The target is a GFA family protein from Paraburkholderia: MSNSWKGRCLCGAVQYQADGASLAQLICHCRDCQRASGSAGLPVVVVSASAFSFKGETRTYTKTGGSGMPTTRNFCAHCGSLLFGTPAHASEIVTIYAGTLDEPWRFSAEFIQFSSGRHRLDGHEPGVTQHAGRAP

The starting design is a 63-residue minibinder: KKKKLVIVLARFNSNGEEYEVELRIPVEEGDEEELREKIEEQIKMIRLIFGFSGPVEVEIVRQ

Here is the predicted structure of the unmutated complex.
Amino acid sequence: MSNSWKGRCLCGAVQYQADGASLAQLICHCRDCQRASGSAGLPVVVVSASAFSFKGETRTYTKTGGSGMPTTRNFCAHCGSLLFGTPAHASEIVTIYAGTLDEPWRFSAEFIQFSSGRHRLDGHEPGVTQHAGRAP
Amino acid sequence: KKKKLVIVLARFNSNGEEYEVELRIPVEEGDEEELREKIEEQIKMIRLIFGFSGPVEVEIVRQ
């Protein structure tokens, strides 16, 4: 049983770790997450900032989102992988982008956020791994 | 007894736009107090993560 969340960027230059249990696990389908990742939805593991650490060089980008709150997204300075976010209104948390986890199968969404007016990209990007073979 | 997964829809109004969040809440069957407490906890977490400060409407969806 793993008691930490570890991950890295595509090139391996940035590596992170967060000890302990997650605070929340979700899938975000907002337009900013879609544009930042190039994906229909962004699986996120929320951890305590006090338990989070990383090594390697990152670059950041900060944008005020649709909710009116700025979020800083952290990328590998070398390969550009989107790794984690730091919302300005909640300095006590870090949002790990679950696609960068060393063990991505541990991700299990507790809630799914949809953008207003649902877009075609919002549907059927299940972070909960709901396979086509699931019986109705 | 057994835990069941309850699906809840929470609709937030923020900056003139509506955001829908589907919650997946495991609770012991029949324990309505546990369900209410977990819904409240998840709404607090959602407000923290997304910065939603407006009113919320909650609907329990039967599965």
């Amino acid at each position: 049983m793993s008691n930490s969340w570890k991950g890295r960027c595509l090139c391996g230059a940035v590596q992170y770790q967060a000890d302990g249990a997650s605070l929340a696990q979700l899938i975000c389908h907002c337009r900013d997450c879609q544009r930042a990742s190039g994906s229909a939805g962004l699986p996120v593991v929320v951890v305590s900032a006090s338990a989070f650490s990383f090594k390697g060089e990152t670059r950041t980008y900060t944008k005020t989102g649709g909710s009116g709150m700025p979020t800083t997204r952290n990328f590998c300075a070398h390969c550009g992988s989107l790794l984690f976010g730091t919302p300005a209104h909640a300095s006590e948390i870090v949002t790990i982008y679950a696609g960068t986890l060393d063990e991505p199968w541990r991700f299990s969404a507790e809630f799914i956020q949809f953008s207003s007016g649902r877009h075609r990209l919002d549907g059927h990007e299940p972070g909960v791994t709901q396979h086509a073979g699931r019986a109705p | 007894k057994k835990k069941k997964l309850v699906i809840v829809l929470a609709r937030f109004n923020s900056n003139g736009e509506e955001y829908e969040v589907e919650l997946r809440i495991p609770v012991e069957e029949g324990d309505e107090e546990e369900l209410r407490e977990k819904i409240e906890e998840q709404i607090k977490m959602i407000r923290l993560i997304f910065g939603f400060s407006g009113p919320v409407e909650v609907e329990i969806v039967r599965q």

The site centers on the target's strand from F111 to S115. The binder's second strand pairs with this stretch, its E20, E22 and R24 forming backbone hydrogen bonds with target F114, I112 and E110. Binder V21, L23 and I46 gather around target F111. The binder's helix covers a hydrophobic patch that includes target L23, A24, L26, V46 and I93, and its end hydrogen-bonds to target loop residues S67 and H89. All structures and binding outcomes here are computed, not measured.

## Design 1: E18I, E20P, P26I

These three second-strand changes seem to have little effect on predicted binding. Binder P20 gives up the salt bridge to target R118, but keeps the backbone bond with target F114 and rests against that residue. Binder position 18 still only grazes the target, and position 26 stays clear of it. The salt bridge may be dispensable, or the new packing may offset its loss. The starting design remains the parent sequence, the best so far and the base for each new change.

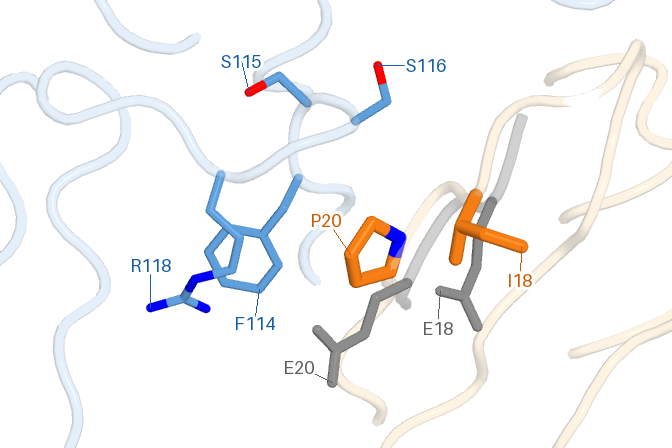
E20P and E18I beside target F114, S116 and R118, with old side chains gray, new ones orange and target residues blue. In every panel, a dashed line is a polar contact in that particular model; the description keeps to bonds found in a majority of the models.

## Design 2: S14V, E20Q, L48R

This variant's predicted interaction loses strength against the parent sequence. Its pose is uncertain, so only the old contacts offer clues. Binder L48 lies against target A90 and I93, a nonpolar surface that probably suits leucine better than charged arginine. E20Q also removes the charge paired with target R118, while S14V alters a marginal contact with target S67.

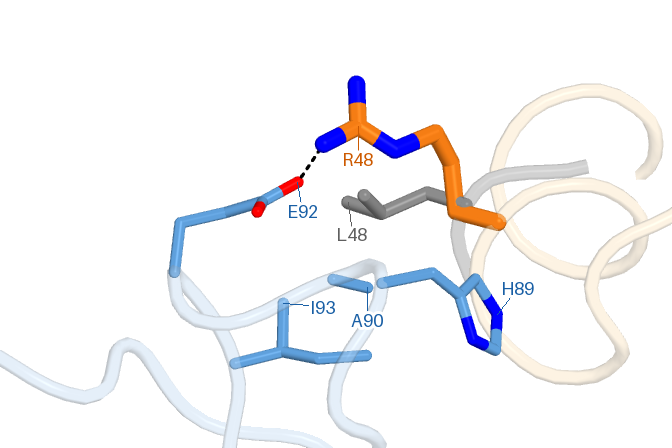
L48R with target H89, A90, E92 and I93.

## Design 3: Y19T, L23F

Together, these changes lower predicted affinity. Binder Y19 leans on target S115, whereas the shorter threonine only brushes target Q113 and F114. Binder F23 still meets target F111, but neighboring binder R24 loses its backbone bond with target E110. Reduced reach at position 19, or a bulky ring disturbing the strand pairing, could account for the decline.

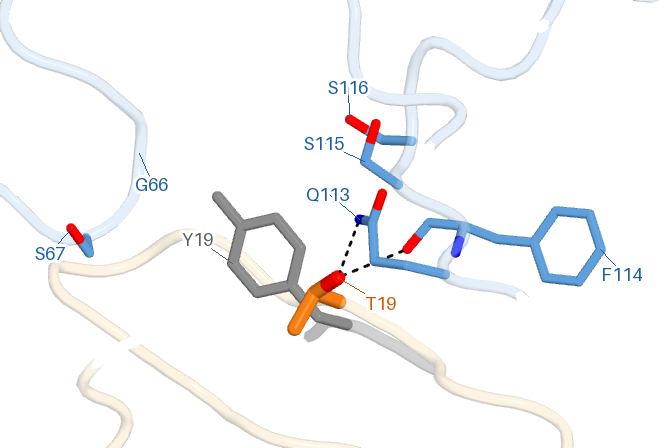
Y19T among target G66, S67 and Q113 through S116.

## Design 4: Y19I, E22D, R47E, F50Y

For this set, the prediction is weaker binding than the parent sequence, with no reliable pose. Binder F50 normally sits against target L26 and Q113, where an added hydroxyl may be hard to accommodate. The set also replaces binder Y19, which contacts target S115, and puts aspartate, a poor strand former, opposite target I112. Binder R47 has no lasting contact to lose.

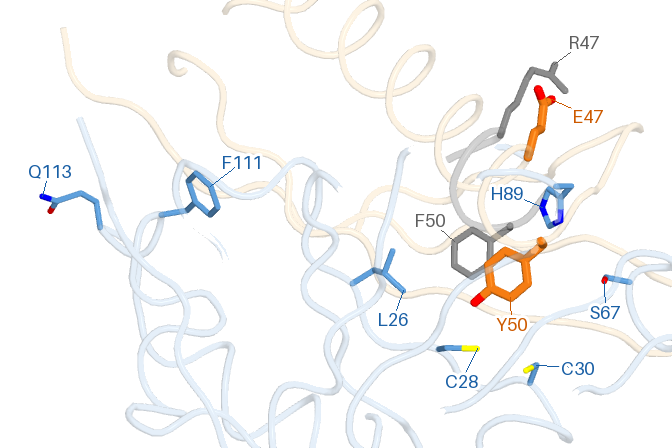
F50Y and R47E with target L26, C28, S67 and Q113.

## Design 5: V21Q, R24Y, L48A, F50Y

Placed in the parent sequence, these changes appear strongly unfavorable to predicted binding. The binder cannot be positioned with confidence. V21Q puts a polar amide where valine meets target F111, L48A shortens the side chain covering target A90 and I93, and R24Y replaces the one lying along target I112. F50Y recurs, but its share of the loss cannot be separated from the others.

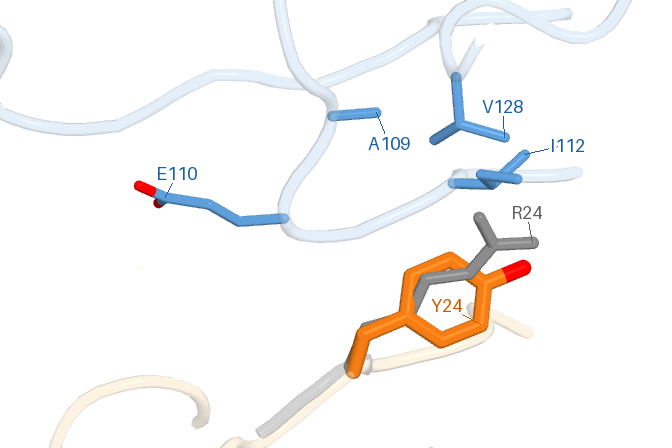
R24Y, laid onto the earlier design's pose, near target E110, I112 and V128.

## Design 6: I49H, F50G

The modelled interaction is far weaker than that of the parent sequence, and no dependable pose emerges. Binder I49 and F50 ordinarily cover target V46, L26 and Q113. Histidine is more polar than isoleucine, and glycine removes the ring while making the helix end more flexible. Loss of hydrophobic coverage is a likely explanation.

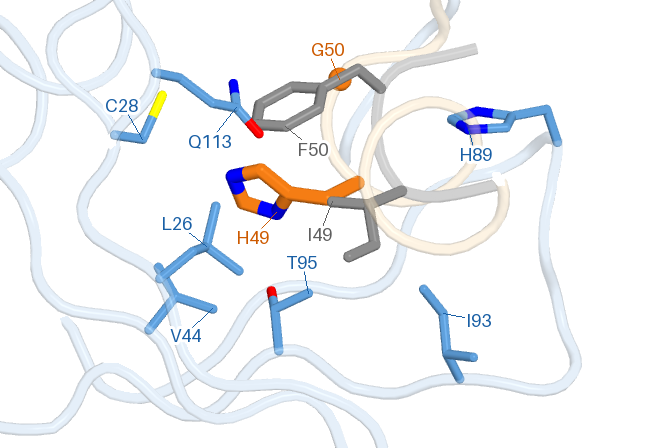
I49H and F50G with target L26, H89, I93 and Q113.

## Design 7: R24V, F52N

This pair reduces expected affinity and leaves the binding pose unresolved. In the parent sequence, binder R24 lies against target I112 and binder F52 against target S67. Valine suits a strand but lacks arginine's long aliphatic stem, and asparagine offers less surface than phenylalanine, so either change could cost packing.

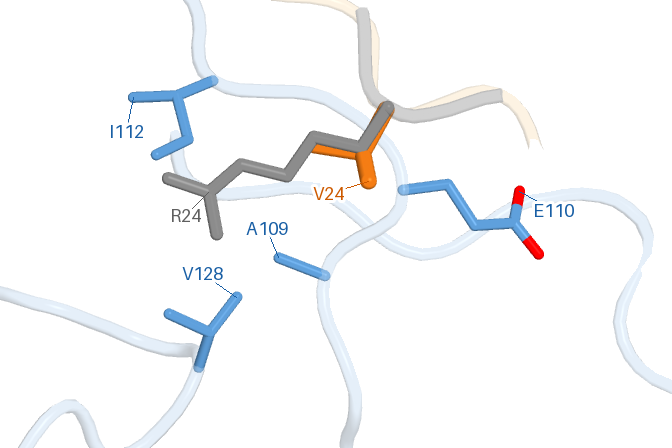
R24V, overlaid on the earlier design's pose, beside target A109, E110 and I112.

## Design 8: E18I, I46V, I49V

Here the prediction is improved binding over the parent sequence. The smaller helix residues keep their partners: binder V46 meets target F111, and binder V49 meets target V46 while its backbone bonds to target H89. Binder I18 only skims target S116. Elsewhere, binder Y19 gains a hydrogen bond to the backbone of target S67, and binder R24 gains packing against target E110.

Trimming the helix residues while keeping them hydrophobic may let the binder settle more closely, though no change is isolated. All three are carried into the new parent sequence.

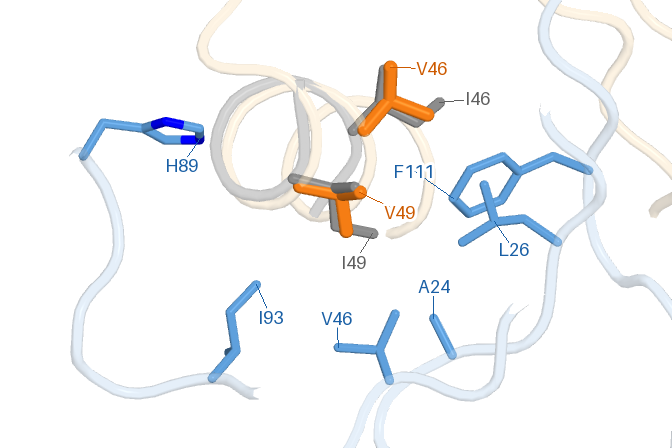
I49V and I46V facing target L26, V46, H89 and F111.

## Design 9: V21I, E22D, L23E, F52P

This combination appears highly unfavorable to predicted binding, and its pose cannot be trusted. L23E puts a negative charge where leucine meets target F111, close to the acidic target E110. E22D may loosen the paired strand, V21I adds bulk beside target F111 and Q113, and F52P removes the ring next to target S67. Any of these could contribute.

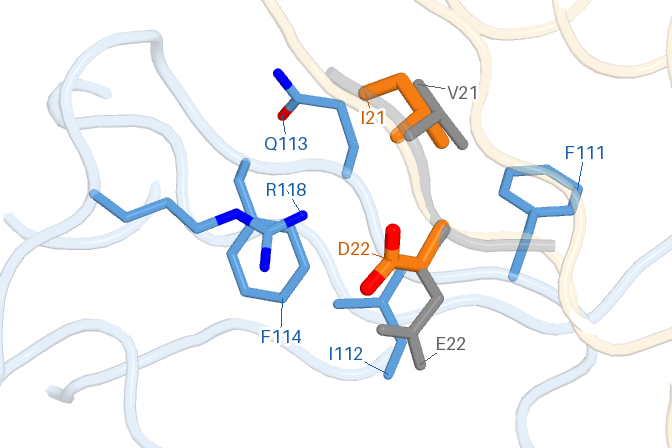
E22D and V21I, placed on the earlier design's pose, along target F111 through F114.

## Design 10: L9M, Q42M

The predicted interaction gains strength over the parent sequence. Binder Q42 hardly reaches target E110 and F111, while methionine packs against both, although binder L23 eases away from target F111. A flexible, nonpolar side chain plausibly suits that ring better than an amide does. Binder position 9 makes no persistent target contact before or after, but could act through the fold. Both changes join the parent sequence.

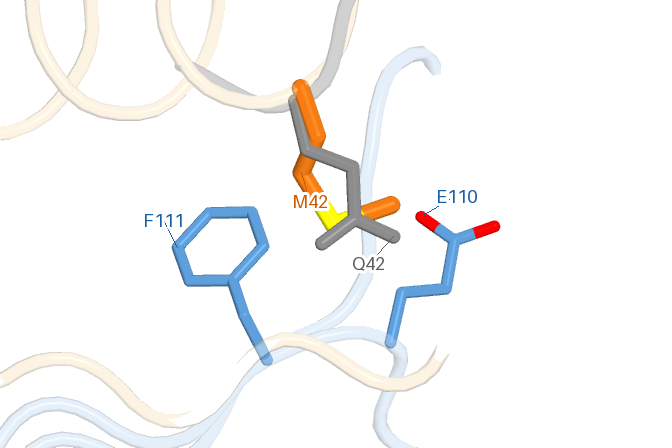
Q42M beside target E110 and F111.

## Design 11: N13L, S14H, R62Q

These changes leave predicted affinity about where it was. Binder H14 reaches target S67 and hydrogen-bonds to its backbone, where serine has no regular contact. Binder positions 13 and 62 remain off the interface. The added bond brings no evident benefit, perhaps because it replaces one with water, and the parent sequence stands.

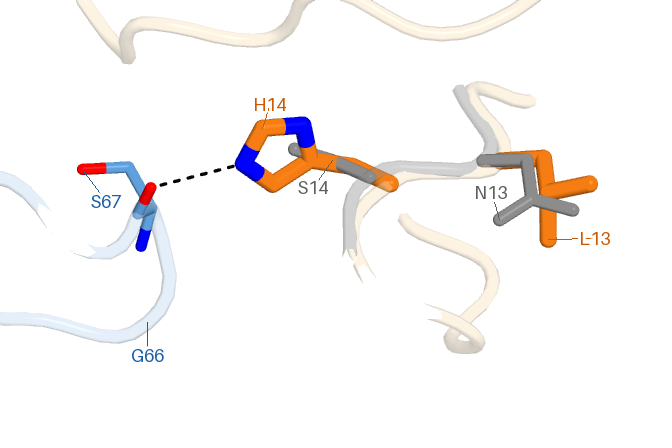
S14H and N13L with target G66 and S67.

## Design 12: E20W, E22D, G51T

Binding is predicted to weaken with this set. Binder W20 and D22 keep their strand pairing and both reach target P126, with D22 also bonding to the backbone of target G127. Binder T51, however, trades glycine's backbone bond to target H89 for packing. Binder N15 and Y19 lose their bonds to target S67 and G66 as Y19 moves against target S115, and binder V49 leaves target V46. The new peripheral contacts apparently do not repay these losses.

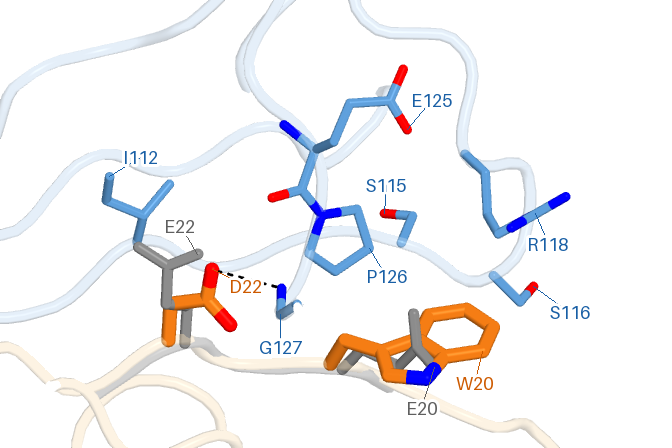
E22D and E20W with target I112, R118, P126 and G127.

## Design 13: S14H, R36E

In the parent sequence, this pair seems largely inconsequential for predicted binding. Binder H14 bonds to the backbone of target G66 and rests on target S67, while binder N15 and Y19 lose their bonds to that loop. This looks like an exchange of comparable contacts. Binder position 36 stays away from the target, and neither change is kept.

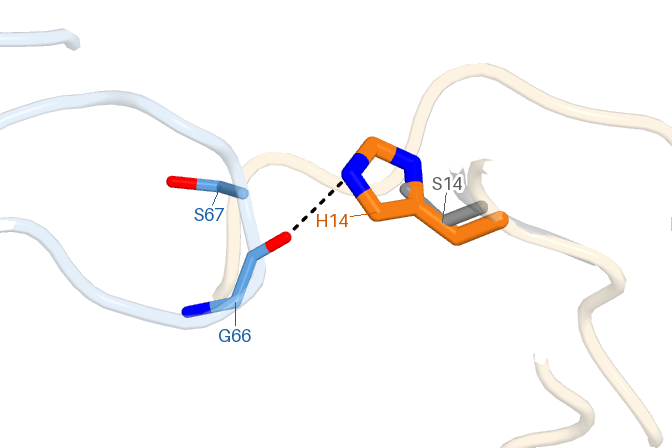
S14H next to target G66 and S67.

## Design 14: M9N, L23V, R24L, R62F

This variant's computed interaction falls far below that of the parent sequence. Binder L24 loses arginine's backbone bond with target E110 and its packing against target E110 and I112. Binder M42 also disengages from target E110 and F111. Binder V23 does contact target F111, and binder I18 gains a backbone bond with target S116, but loosening the other end of the strand seems to matter more. Binder positions 9 and 62 remain outside the interface, though polar N9 might unsettle the fold.

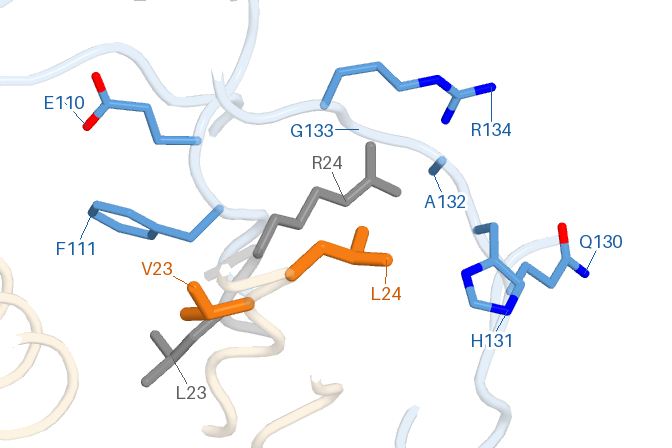
R24L and L23V with target E110, F111, H131 and G133.

## Design 15: Y19H, R62Q

These two changes keep expected affinity roughly unchanged. Binder Y19 touches target G66 and bonds to its backbone, whereas histidine makes only glancing contact with target G66 and Q113. Binder position 62 remains uninvolved. The tyrosine's bond therefore appears dispensable, and the parent sequence stays as it is.

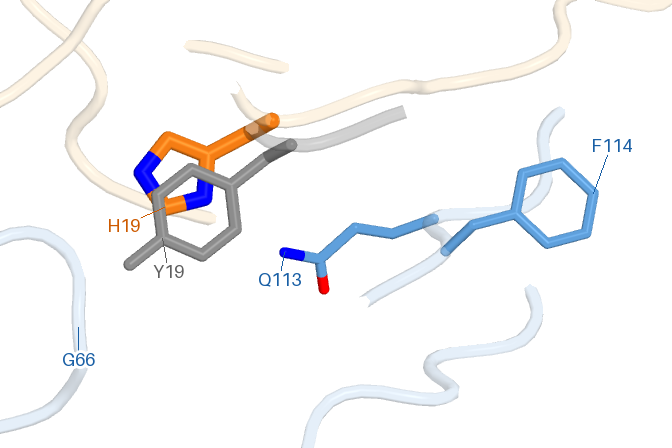
Y19H near target G66, Q113 and F114.

## Design 16: K2P, Y19H, V46L, R62Q

The prediction for this set is stronger binding than the parent sequence. Binder L46 keeps the contact with target F111, and binder H19 bonds to target Q113 in place of tyrosine's bond to target G66. New hydrogen bonds link binder S14 to target G66, binder E17 to target S115, and the backbones of binder I18 and target S116. In exchange, binder N15 loses its bond to target S67, and binder V49 and F50 lose packing against target V46 and C28.

Since Y19H and R62Q together are neutral in design 15, the gain seems to need V46L, K2P or both. Leucine reshaping the fit at target F111 is the more direct explanation, as binder position 2 has no stable target contact. All four changes enter the parent sequence.

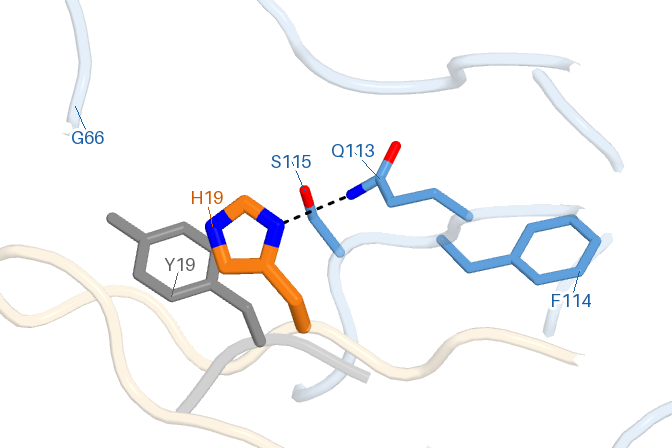
Y19H with target G66, Q113, F114 and S115.

## Design 17: E20F, G51T

This pair appears unfavorable to predicted binding. Binder F20 keeps the backbone bond with target F114 and adds contact with target S116. Binder T51 presses against target S67 and H89, which glycine only brushes, and bonds to the histidine. Yet binder V49 loses its own bond to target H89, and binder S14 its bond to target G66. As in design 12, a side chain at position 51 may disturb the fit, although both designs also carry an aromatic at position 20.

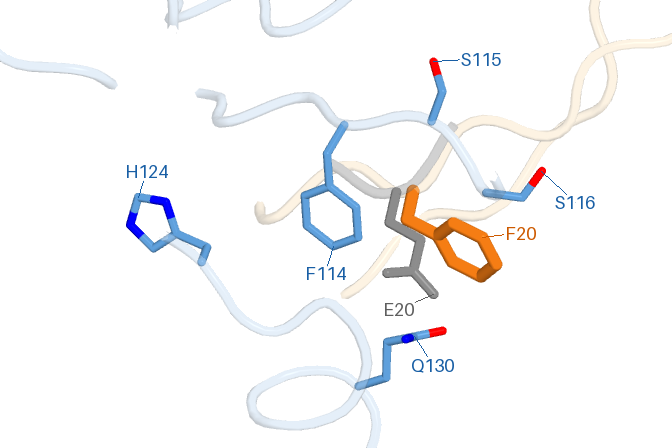
E20F with target F114, S116, H124 and Q130.

## Design 18: V21A, L23M

The modelled interaction loses a great deal of strength against the parent sequence. Binder V21 fits against target F111 and Q113, while alanine scarcely reaches that strand. Binder M23 retains leucine's contact with target F111. A gap at position 21 is the likelier cause, perhaps compounded by alanine's lower strand preference, but the methionine is not tested alone.

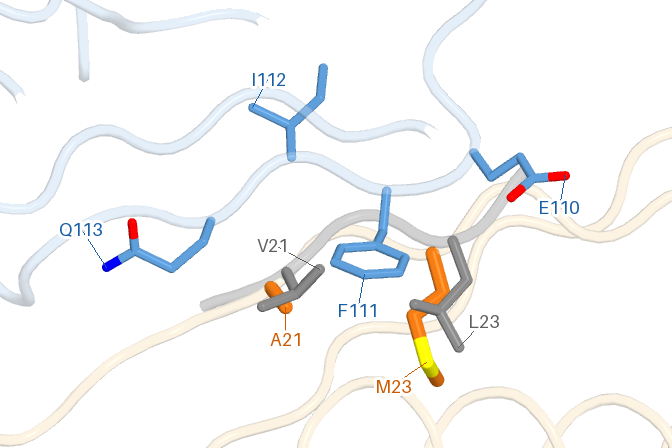
V21A and L23M along target E110 through Q113.

## Design 19: I7N, E20H, M42W

These changes sharply lower predicted affinity. Binder W42 still contacts target E110 and F111, and binder H20 keeps its backbone pairing while touching target S116. However, binder R24 loses its backbone bond with target E110, and target F111 loses contact with binder M45 while gaining binder F50. Tryptophan may crowd this corner. I7N, away from the interface, could also destabilize the binder by replacing a hydrophobic strand residue.

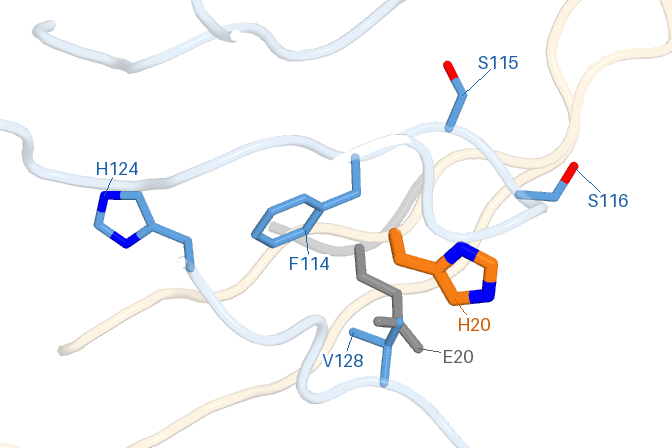
E20H with target F114, S116, H124 and V128.

## The resulting binder

Design 16 is the best overall: KPKKLVIVMARFNSNGEIHEVELRIPVEEGDEEELREKIEEMIKMLRLVFGFSGPVEVEIVQQ

It carries K2P, L9M, E18I, Y19H, Q42M, I46L, I49V and R62Q relative to the start. Its predicted binding is far better, and its interface is modelled with confidence.

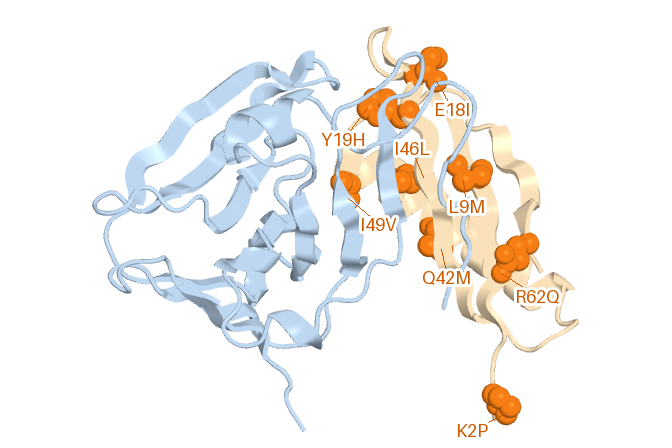
The final complex, with the target pale blue, the binder pale orange and side chains that differ from the start as orange spheres.

## What this target wants

The predictions favor a binder strand whose positions 18, 20, 22 and 24 pair through the backbone with target S116, F114, I112 and E110. Arginine at binder position 24 adds packing against target E110 and I112, and every design seen to lose its backbone bond fares worse. Glutamate remains the supported choice at binder position 22, since all sets containing aspartate there decline.

They also favor medium-sized hydrophobic side chains around target F111, supplied by binder V21, L23, M42, M45 and L46. At the helix end, binder L48 and F50 provide nonpolar cover for target A90 and L26, while the backbones of binder L48 and V49 hold target H89, with glycine retained at binder position 51. Polar contacts from binder positions 14, 15 and 19 look more interchangeable, and an extra hydrogen bond there need not improve predicted binding.

The changes to avoid, on these predictions, are a smaller or polar residue at binder position 21, charge at 23 or 48, large aromatics at 20, 23 or 42, threonine at 51, and replacement of R24 or F50. Each was tested alongside other changes, so these cautions are inferences about individual positions.